Biochemist: The binder covers a surface made of an arginine-rich helix and the strands and loops beside it, on a SnoaL-like protein from Nocardiopsis.

The target sequence is MTTTAESLHLYLTRYPKEMVSAAEDPEAVVDRYFTPDYMFLSDGVAQDRRRLLAHARAVRRKAPETDLEVQETVVEGRRVSARYTVRATINGRRMDTEIYMFGEMADDGRLSRLDQITRVLKRPTE

The starting minibinder is GESEEEEDERLEELYERAFDIVDELVERLERRARRNGEPDEDVEYVLRYFPKNDNDYLVDYLE

Predicted starting complex, target first:
Amino acid sequence: MTTTAESLHLYLTRYPKEMVSAAEDPEAVVDRYFTPDYMFLSDGVAQDRRRLLAHARAVRRKAPETDLEVQETVVEGRRVSARYTVRATINGRRMDTEIYMFGEMADDGRLSRLDQITRVLKRPTE
Amino acid sequence: GESEEEEDERLEELYERAFDIVDELVERLERRARRNGEPDEDVEYVLRYFPKNDNDYLVDYLE
């Protein structure tokens, strides 16, 4: 049985890579991490299943490389929060995005609610 | 009308267009900065205050 903290860690460190990977269909990835009736807001925009899939398919065509770094988490019962960074290279461009999220996990470790804000970090000078 | 499959393909294309628009804007700002000797602060300002998730808003506008 996976604890809520373990489920959160798996989401933060695996979901972003799995969604943009050609290894499996994005439908399977969404179903692995979200309940069927999930609610997800990102920067105030609802991320329904159709949008998540379309976005993922568009990103996959760019052959992205992604690394994840988790800075902070808080877990109380099934309620979760985190600050983490998605470090991506897409078409040779480096783009690092810091994400602040609040969510709720179902008993099976999938997210039933997610609300996040994001900001792009300054790219390191070479 | 469109079928659901056609709607999904169109939405995917709109995200691709939104990505391209943002990439082109960033590239143009970077070229301007190099050409004029301006510091990266102008590009950083645009990237910081032009949120990446505005792709969703841009998709809705293009629709």

Structural biologist: Its first helix lies along the target's Arg50 to Lys62, and its third reaches the target's Asp43 to Arg51. All structures here, and all verdicts on binding, are computed rather than measured.

Biochemist: The first candidate is E7K/L11A, in the first helix. Glu7 grazes target Arg50, and Leu11 rests against target Arg50, Arg51 and Ala54. Does this damage binding?

Structural biologist: It doesn't; predicted binding improves, and this becomes the parent sequence. Lys7 and Ala11 both lie against Arg50, and binder Glu12 gains a salt bridge to target Arg61. A smaller residue at 11 may let the helix settle, though neither substitution is tested alone.

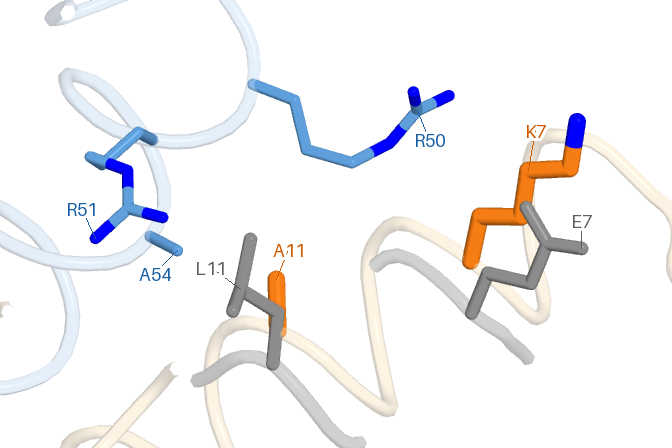
Close-up of E7K/L11A by target Arg50, Arg51 and Ala54, with old side chains gray, new ones orange and target residues blue. Each close-up shows one of several predicted models, with close polar atoms joined by dashes; the text follows the consensus of the predictions, so the two can differ.

Biochemist: In K7W/Y15T/D56W, Lys7 leaves target Arg50. Tyr15 touches target Ala54 and His55 and hydrogen-bonds to Arg51, while Asp56, in the third helix, meets target Val45, Gln47 and Arg51. Does this variant hold on more tightly?

Structural biologist: Seemingly not; its predicted grip loosens greatly, and no reliable pose emerges. Losing the ring or adding bulky tryptophans could be responsible.

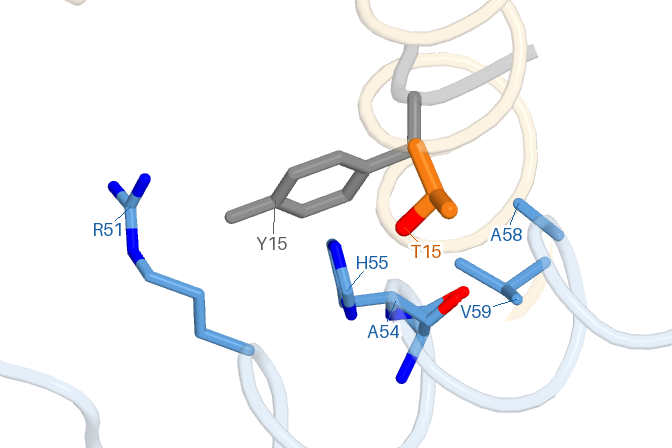
Y15T laid onto the parent's pose, near target Arg51, Ala54 and His55.

Biochemist: Glu12 lies against target Ala54 and Arg57 and pairs with Arg61. Does E12M/Y15N, which also replaces that tyrosine, make the binder less effective?

Structural biologist: Yes, far less effective in the prediction, with no trustworthy placement. Methionine cannot form the salt bridge, and asparagine probably covers too little of the target helix.

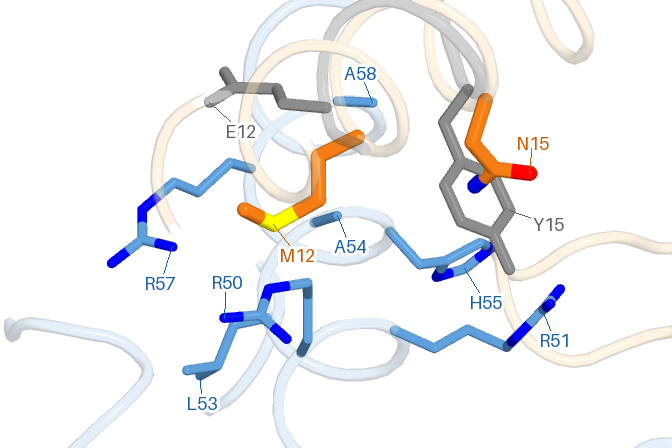
E12M/Y15N laid onto the parent's pose, near target Ala54, His55 and Arg57.

Biochemist: E12D/E30Y alters Glu12 and also Glu30, which pairs with target Arg123 from further along the first helix. Does it stick better?

Structural biologist: No, modelled binding is much worse, and the pose is uncertain. Aspartate keeps the charge but may lack the reach, while tyrosine gives up the charge altogether.

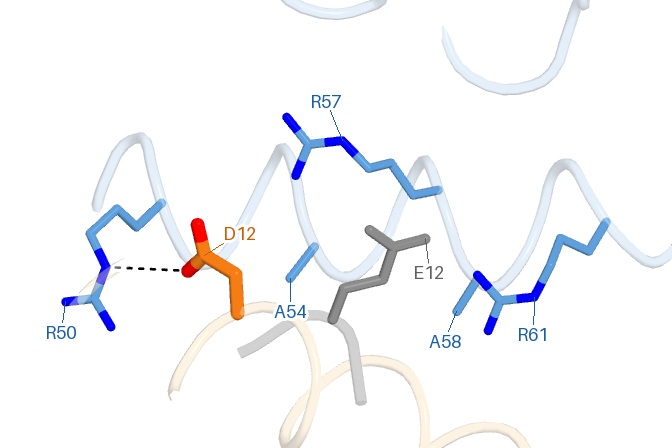
E12D beside target Ala54, Arg57 and Arg61.

Biochemist: Glu16 touches target Ala58 and pairs with Arg61, whereas binder Asp54 has no steady partner. What consequence does E16V/D54Y have?

Structural biologist: Predicted binding becomes stronger, giving a new parent sequence. Val16 nestles against Ala58 and Arg61, and binder Glu13 picks up a salt bridge to Arg61, though binder Asp20 loses its own to target Lys62. Tyr54 makes no lasting contact. Valine plausibly suits the alanine and the arginine's hydrocarbon stem, but it isn't isolated.

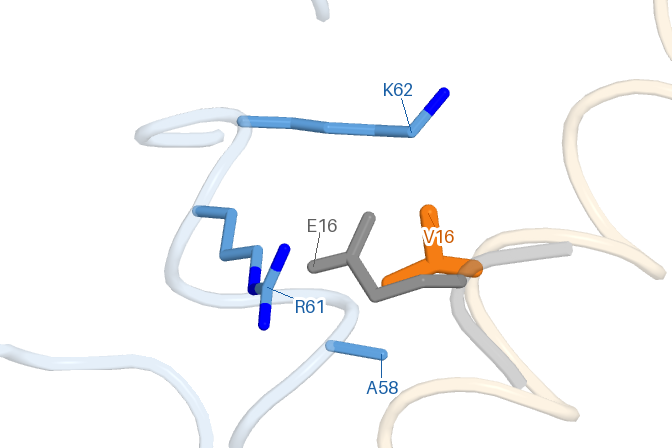
E16V beside target Ala58, Arg61 and Lys62.

Biochemist: Binder Glu27 has no steady contact, and Arg48, in the second helix, sits near the like-charged target Lys122. Does E27D/R48S harm binding?

Structural biologist: It does; computed binding suffers. Asp27 remains unengaged, Ser48 only brushes target Val120 and Leu121, and binder Glu44 gains a salt bridge to target Arg123. The contacts don't explain the decline.

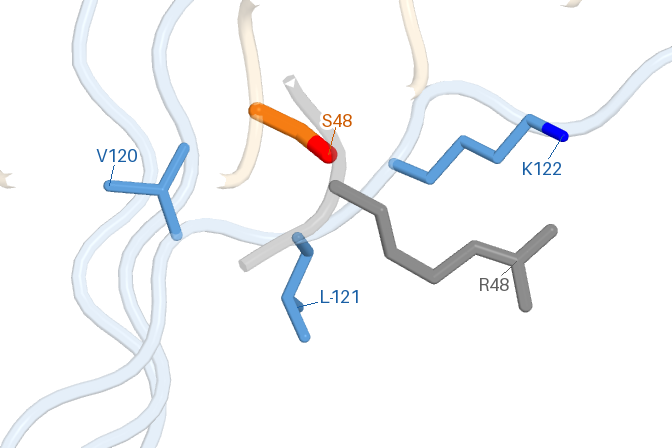
R48S beside target Val120, Leu121 and Lys122.

Biochemist: K52I/N53G/D56S changes the third helix. Lys52 touches target Thr97, Asn53 hydrogen-bonds to target Ser42 and Asp43, and Asp56 contacts target Val45, Gln47 and Arg51. Is the hold tighter?

Structural biologist: Seemingly yes, by prediction, so this is now the parent sequence. Ile52 tucks against target Gln47, Leu52 and His55. Gly53 skims the surface, and Ser56 keeps the hydrogen bond to Gln47 while leaning on Arg51. Binder Phe50 gains target Met95, although Tyr15 loses its hydrogen bond. I infer that isoleucine finds a partly hydrophobic niche and its smaller neighbours make room.

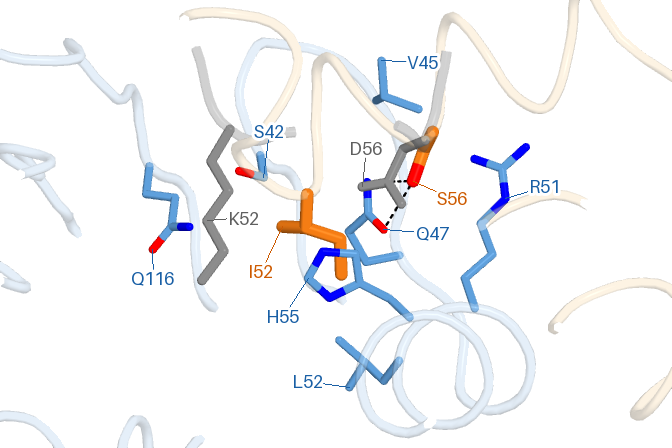
K52I/D56S with the old binder laid onto the new pose, near target Gln47, Arg51, Leu52 and His55.

Biochemist: E30Q/E44R/I52F replaces that isoleucine. It also removes Glu30, now paired with target Arg93 and Arg123, and Glu44, which touches target Lys122. Is the binder less effective?

Structural biologist: Yes, the expected loss is large, and the pose shifts. Gln30 only grazes Arg93, Arg44 meets target Met95, and Phe52 moves to target Thr118. The ring may not fit the niche, and losing acids near so many basic residues probably hurts.

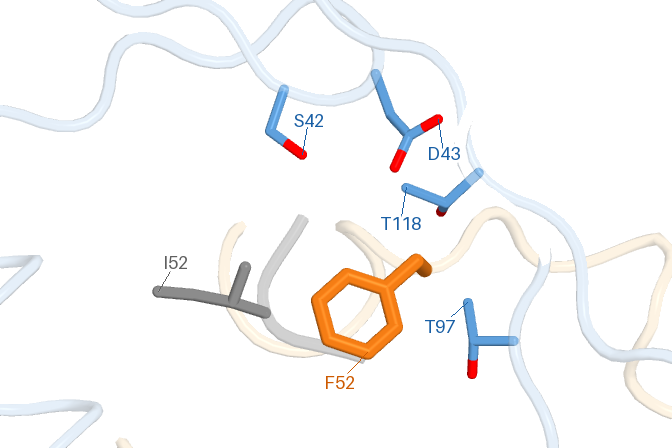
I52F with the old binder laid onto the new pose, near target Ser42, Asp43, Thr97 and Thr118.

Biochemist: In the second helix, Leu47 lightly touches target Arg93, Met95, Val120 and Arg123, and Phe50 rests on Met95. Pro51, in the following loop, covers target Thr118 and Val120. Does L47A/F50L/P51I stick better?

Structural biologist: No, predicted binding is far worse. The binder moves, Ala47 and Leu50 have no steady contacts, Ile51 goes to Met95, and Ile52 leaves its niche. This corner may depend on shape more than on hydrophobicity alone.

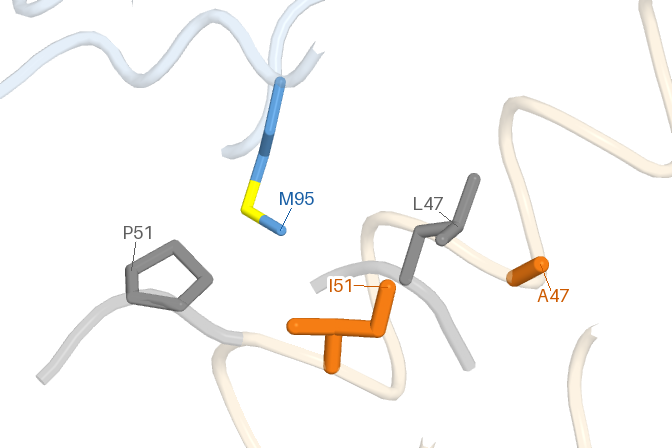
L47A/P51I with the old binder laid onto the new pose, near target Met95.

Biochemist: Binder Val26 lies against target Arg93, and Tyr57 now just brushes target Val45. What does V26A/Y57R do?

Structural biologist: Modelled binding is essentially unchanged, and the parent sequence stays. Ala26 grazes Arg93, and Arg57 grazes target Asp43 and Val45. Both positions seem peripheral.

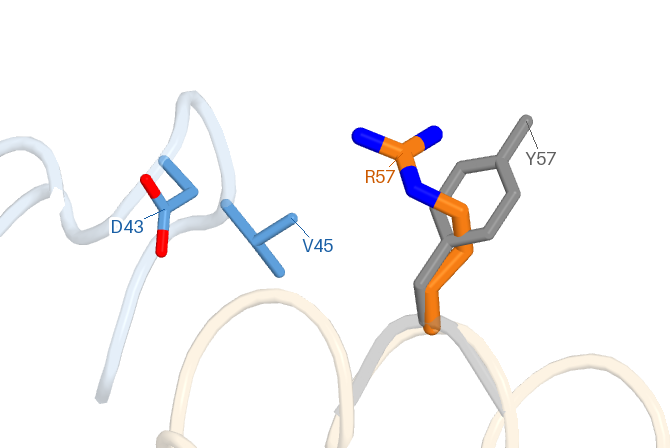
Y57R beside target Asp43 and Val45.

Biochemist: Tyr15 still covers target Ala54 and His55, while binder Val43 and Tyr57 make glancing contact with target Arg123 and Val45, respectively. Does Y15S/V43Q/Y57L damage binding?

Structural biologist: It does; predicted binding suffers badly, with no dependable pose. I suspect the lost ring at 15, since the other positions touch so little.

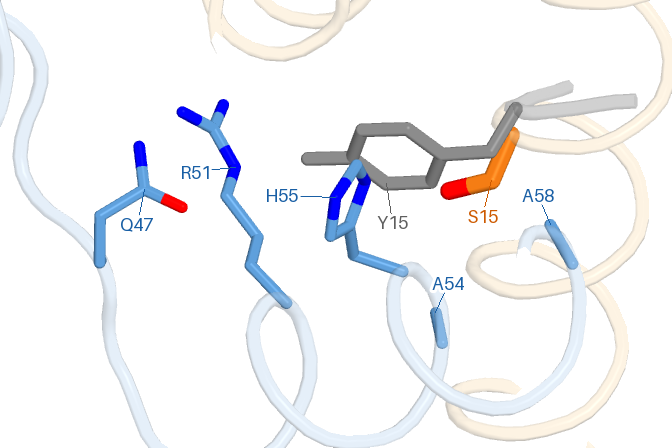
Y15S near target Arg51, Ala54 and His55.

Biochemist: L47W/F50S changes the leucine skimming the target's strands and the phenylalanine on target Met95. Does it grip more tightly?

Structural biologist: Seemingly not; the computed grip loosens. Trp47 lies along target Arg93, Arg94 and Met95 and hydrogen-bonds to the Arg94 backbone, but Ser50 scarcely reaches Met95. The pose shifts, and Pro51 leaves target Thr118 and Val120. The new contacts apparently don't repay those lost.

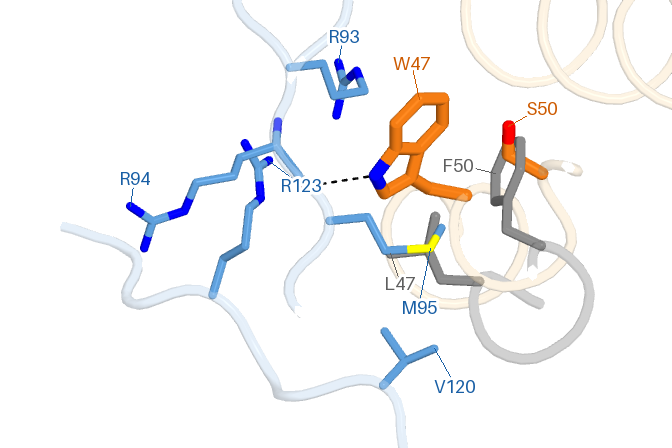
L47W/F50S near target Arg93, Arg94 and Met95.

Biochemist: Glu30 pairs with target Arg93 and Arg123, Phe50 touches target Met95, and Asp60, in the third helix, pairs with target Arg51. Does E30M/F50Y/D60V make the binder less effective?

Structural biologist: Yes, much less, according to the prediction. Tyr50 keeps Met95 in a shifted pose, but Met30 only brushes Arg93 and Val60 has no steady partner. Losing these salt bridges is a likely cause.

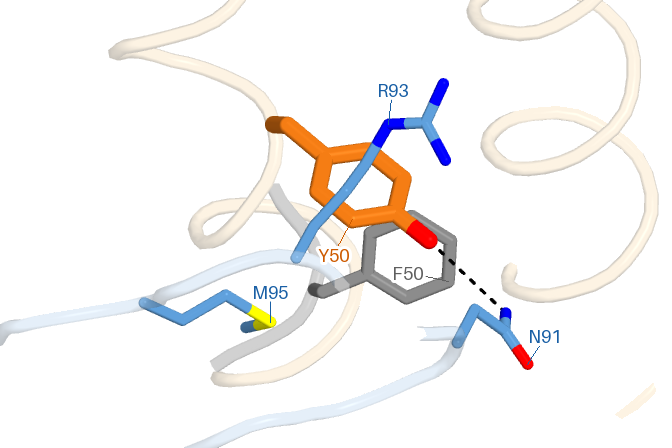
F50Y with the old binder laid onto the new pose, near target Asn91, Arg93 and Met95.

Biochemist: Y15T/P51E replaces the ring on target Ala54 and His55 and the proline on target Thr118 and Val120. Does it stick better?

Structural biologist: No, expected binding is far worse. The binder shifts, Thr15 touches target Ala58 instead, and Glu51 finds no steady contact. Two separate patches of packing seem to be lost together.

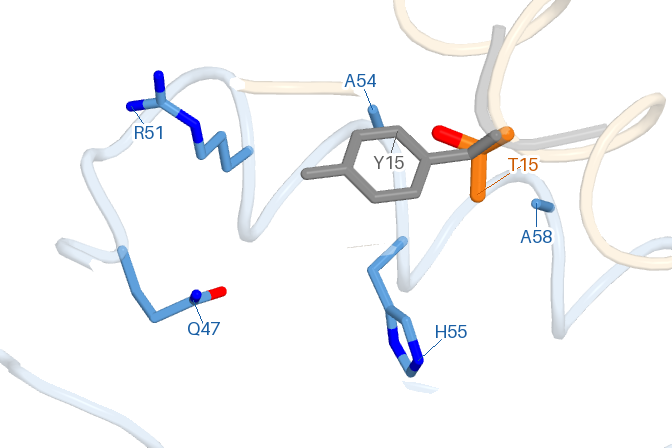
Y15T near target Ala54, His55 and Ala58.

Biochemist: What follows from K7Q/P51M, with Lys7 against target Arg50 and Pro51 on target Thr118 and Val120?

Structural biologist: Predicted binding becomes much weaker. Gln7 keeps Arg50 and adds a hydrogen bond, but the pose moves and Met51 goes to target Met95, which Phe50 loses. That points to the proline, whose rigidity may set the loop's shape.

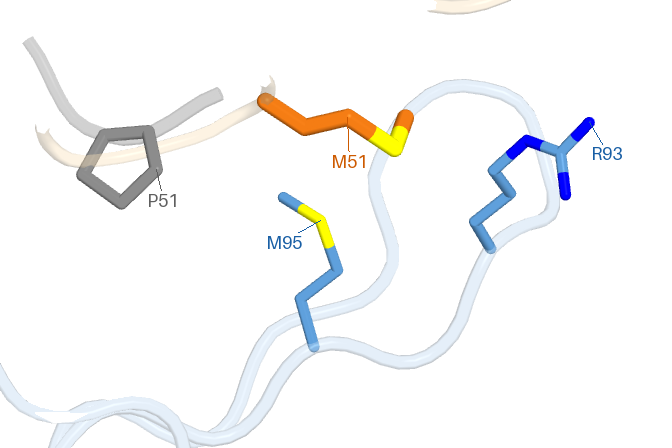
P51M with the old binder laid onto the new pose, near target Arg93 and Met95.

Biochemist: Glu12 still contacts target Ala54, Arg57 and Arg61, and Tyr54 now rests against target Asp43. Does E12K/Y54V harm binding?

Structural biologist: It does; computed binding drops sharply, and no convincing pose appears. Lysine would probably repel those arginines, though the lost tyrosine may contribute.

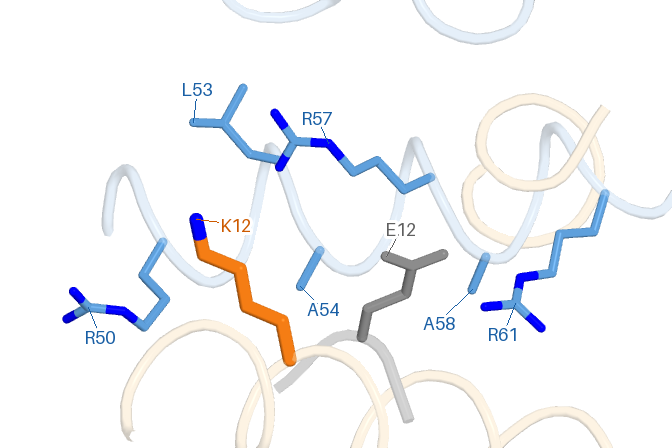
E12K laid onto the parent's pose, near target Ala54, Arg57 and Arg61.

Biochemist: Which design is best overall?

Structural biologist: The one carrying E7K/L11A, E16V/D54Y and K52I/N53G/D56S. It is predicted to bind far better than the start, with a confidently modelled interface.

Its sequence is GESEEEKDERAEELYVRAFDIVDELVERLERRARRNGEPDEDVEYVLRYFPIGYNSYLVDYLE

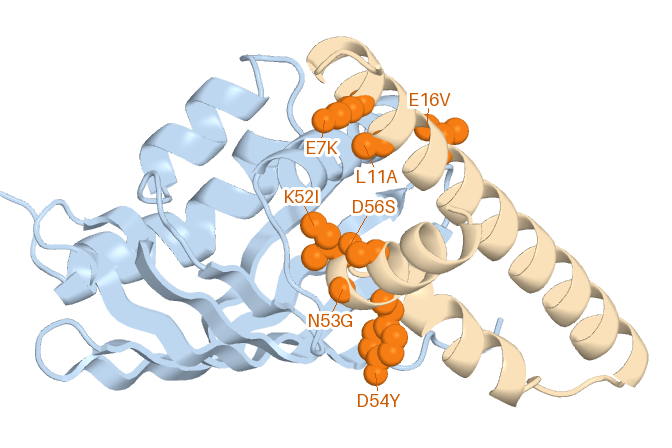
The final complex, with the target pale blue, the binder pale orange and side chains that differ from the start as orange spheres.

Biochemist: So what does this target want from a binder?

Structural biologist: The predictions favor acids facing its basic residues: binder Glu4 and Asp8 at Arg50, Glu12 at Arg61, Asp23 at Lys62, Glu30 at Arg93 and Arg123, and Asp60 at Arg51. Along the target helix they favor small Ala11, compact hydrophobic Val16, and the rings of Tyr15 and Phe19. Nearer the strands, they favor binder Phe50, rigid Pro51 and branched Ile52, with small residues at 53 and 56. Binder positions 26 and 57 appear tolerant.

They disfavor small polar residues at 15, shortening, neutralizing or reversing the acid at 12, removing the acid at 30, and replacing Phe50 or Pro51. Since substitutions always come in groups here, each preference for a single position remains an inference.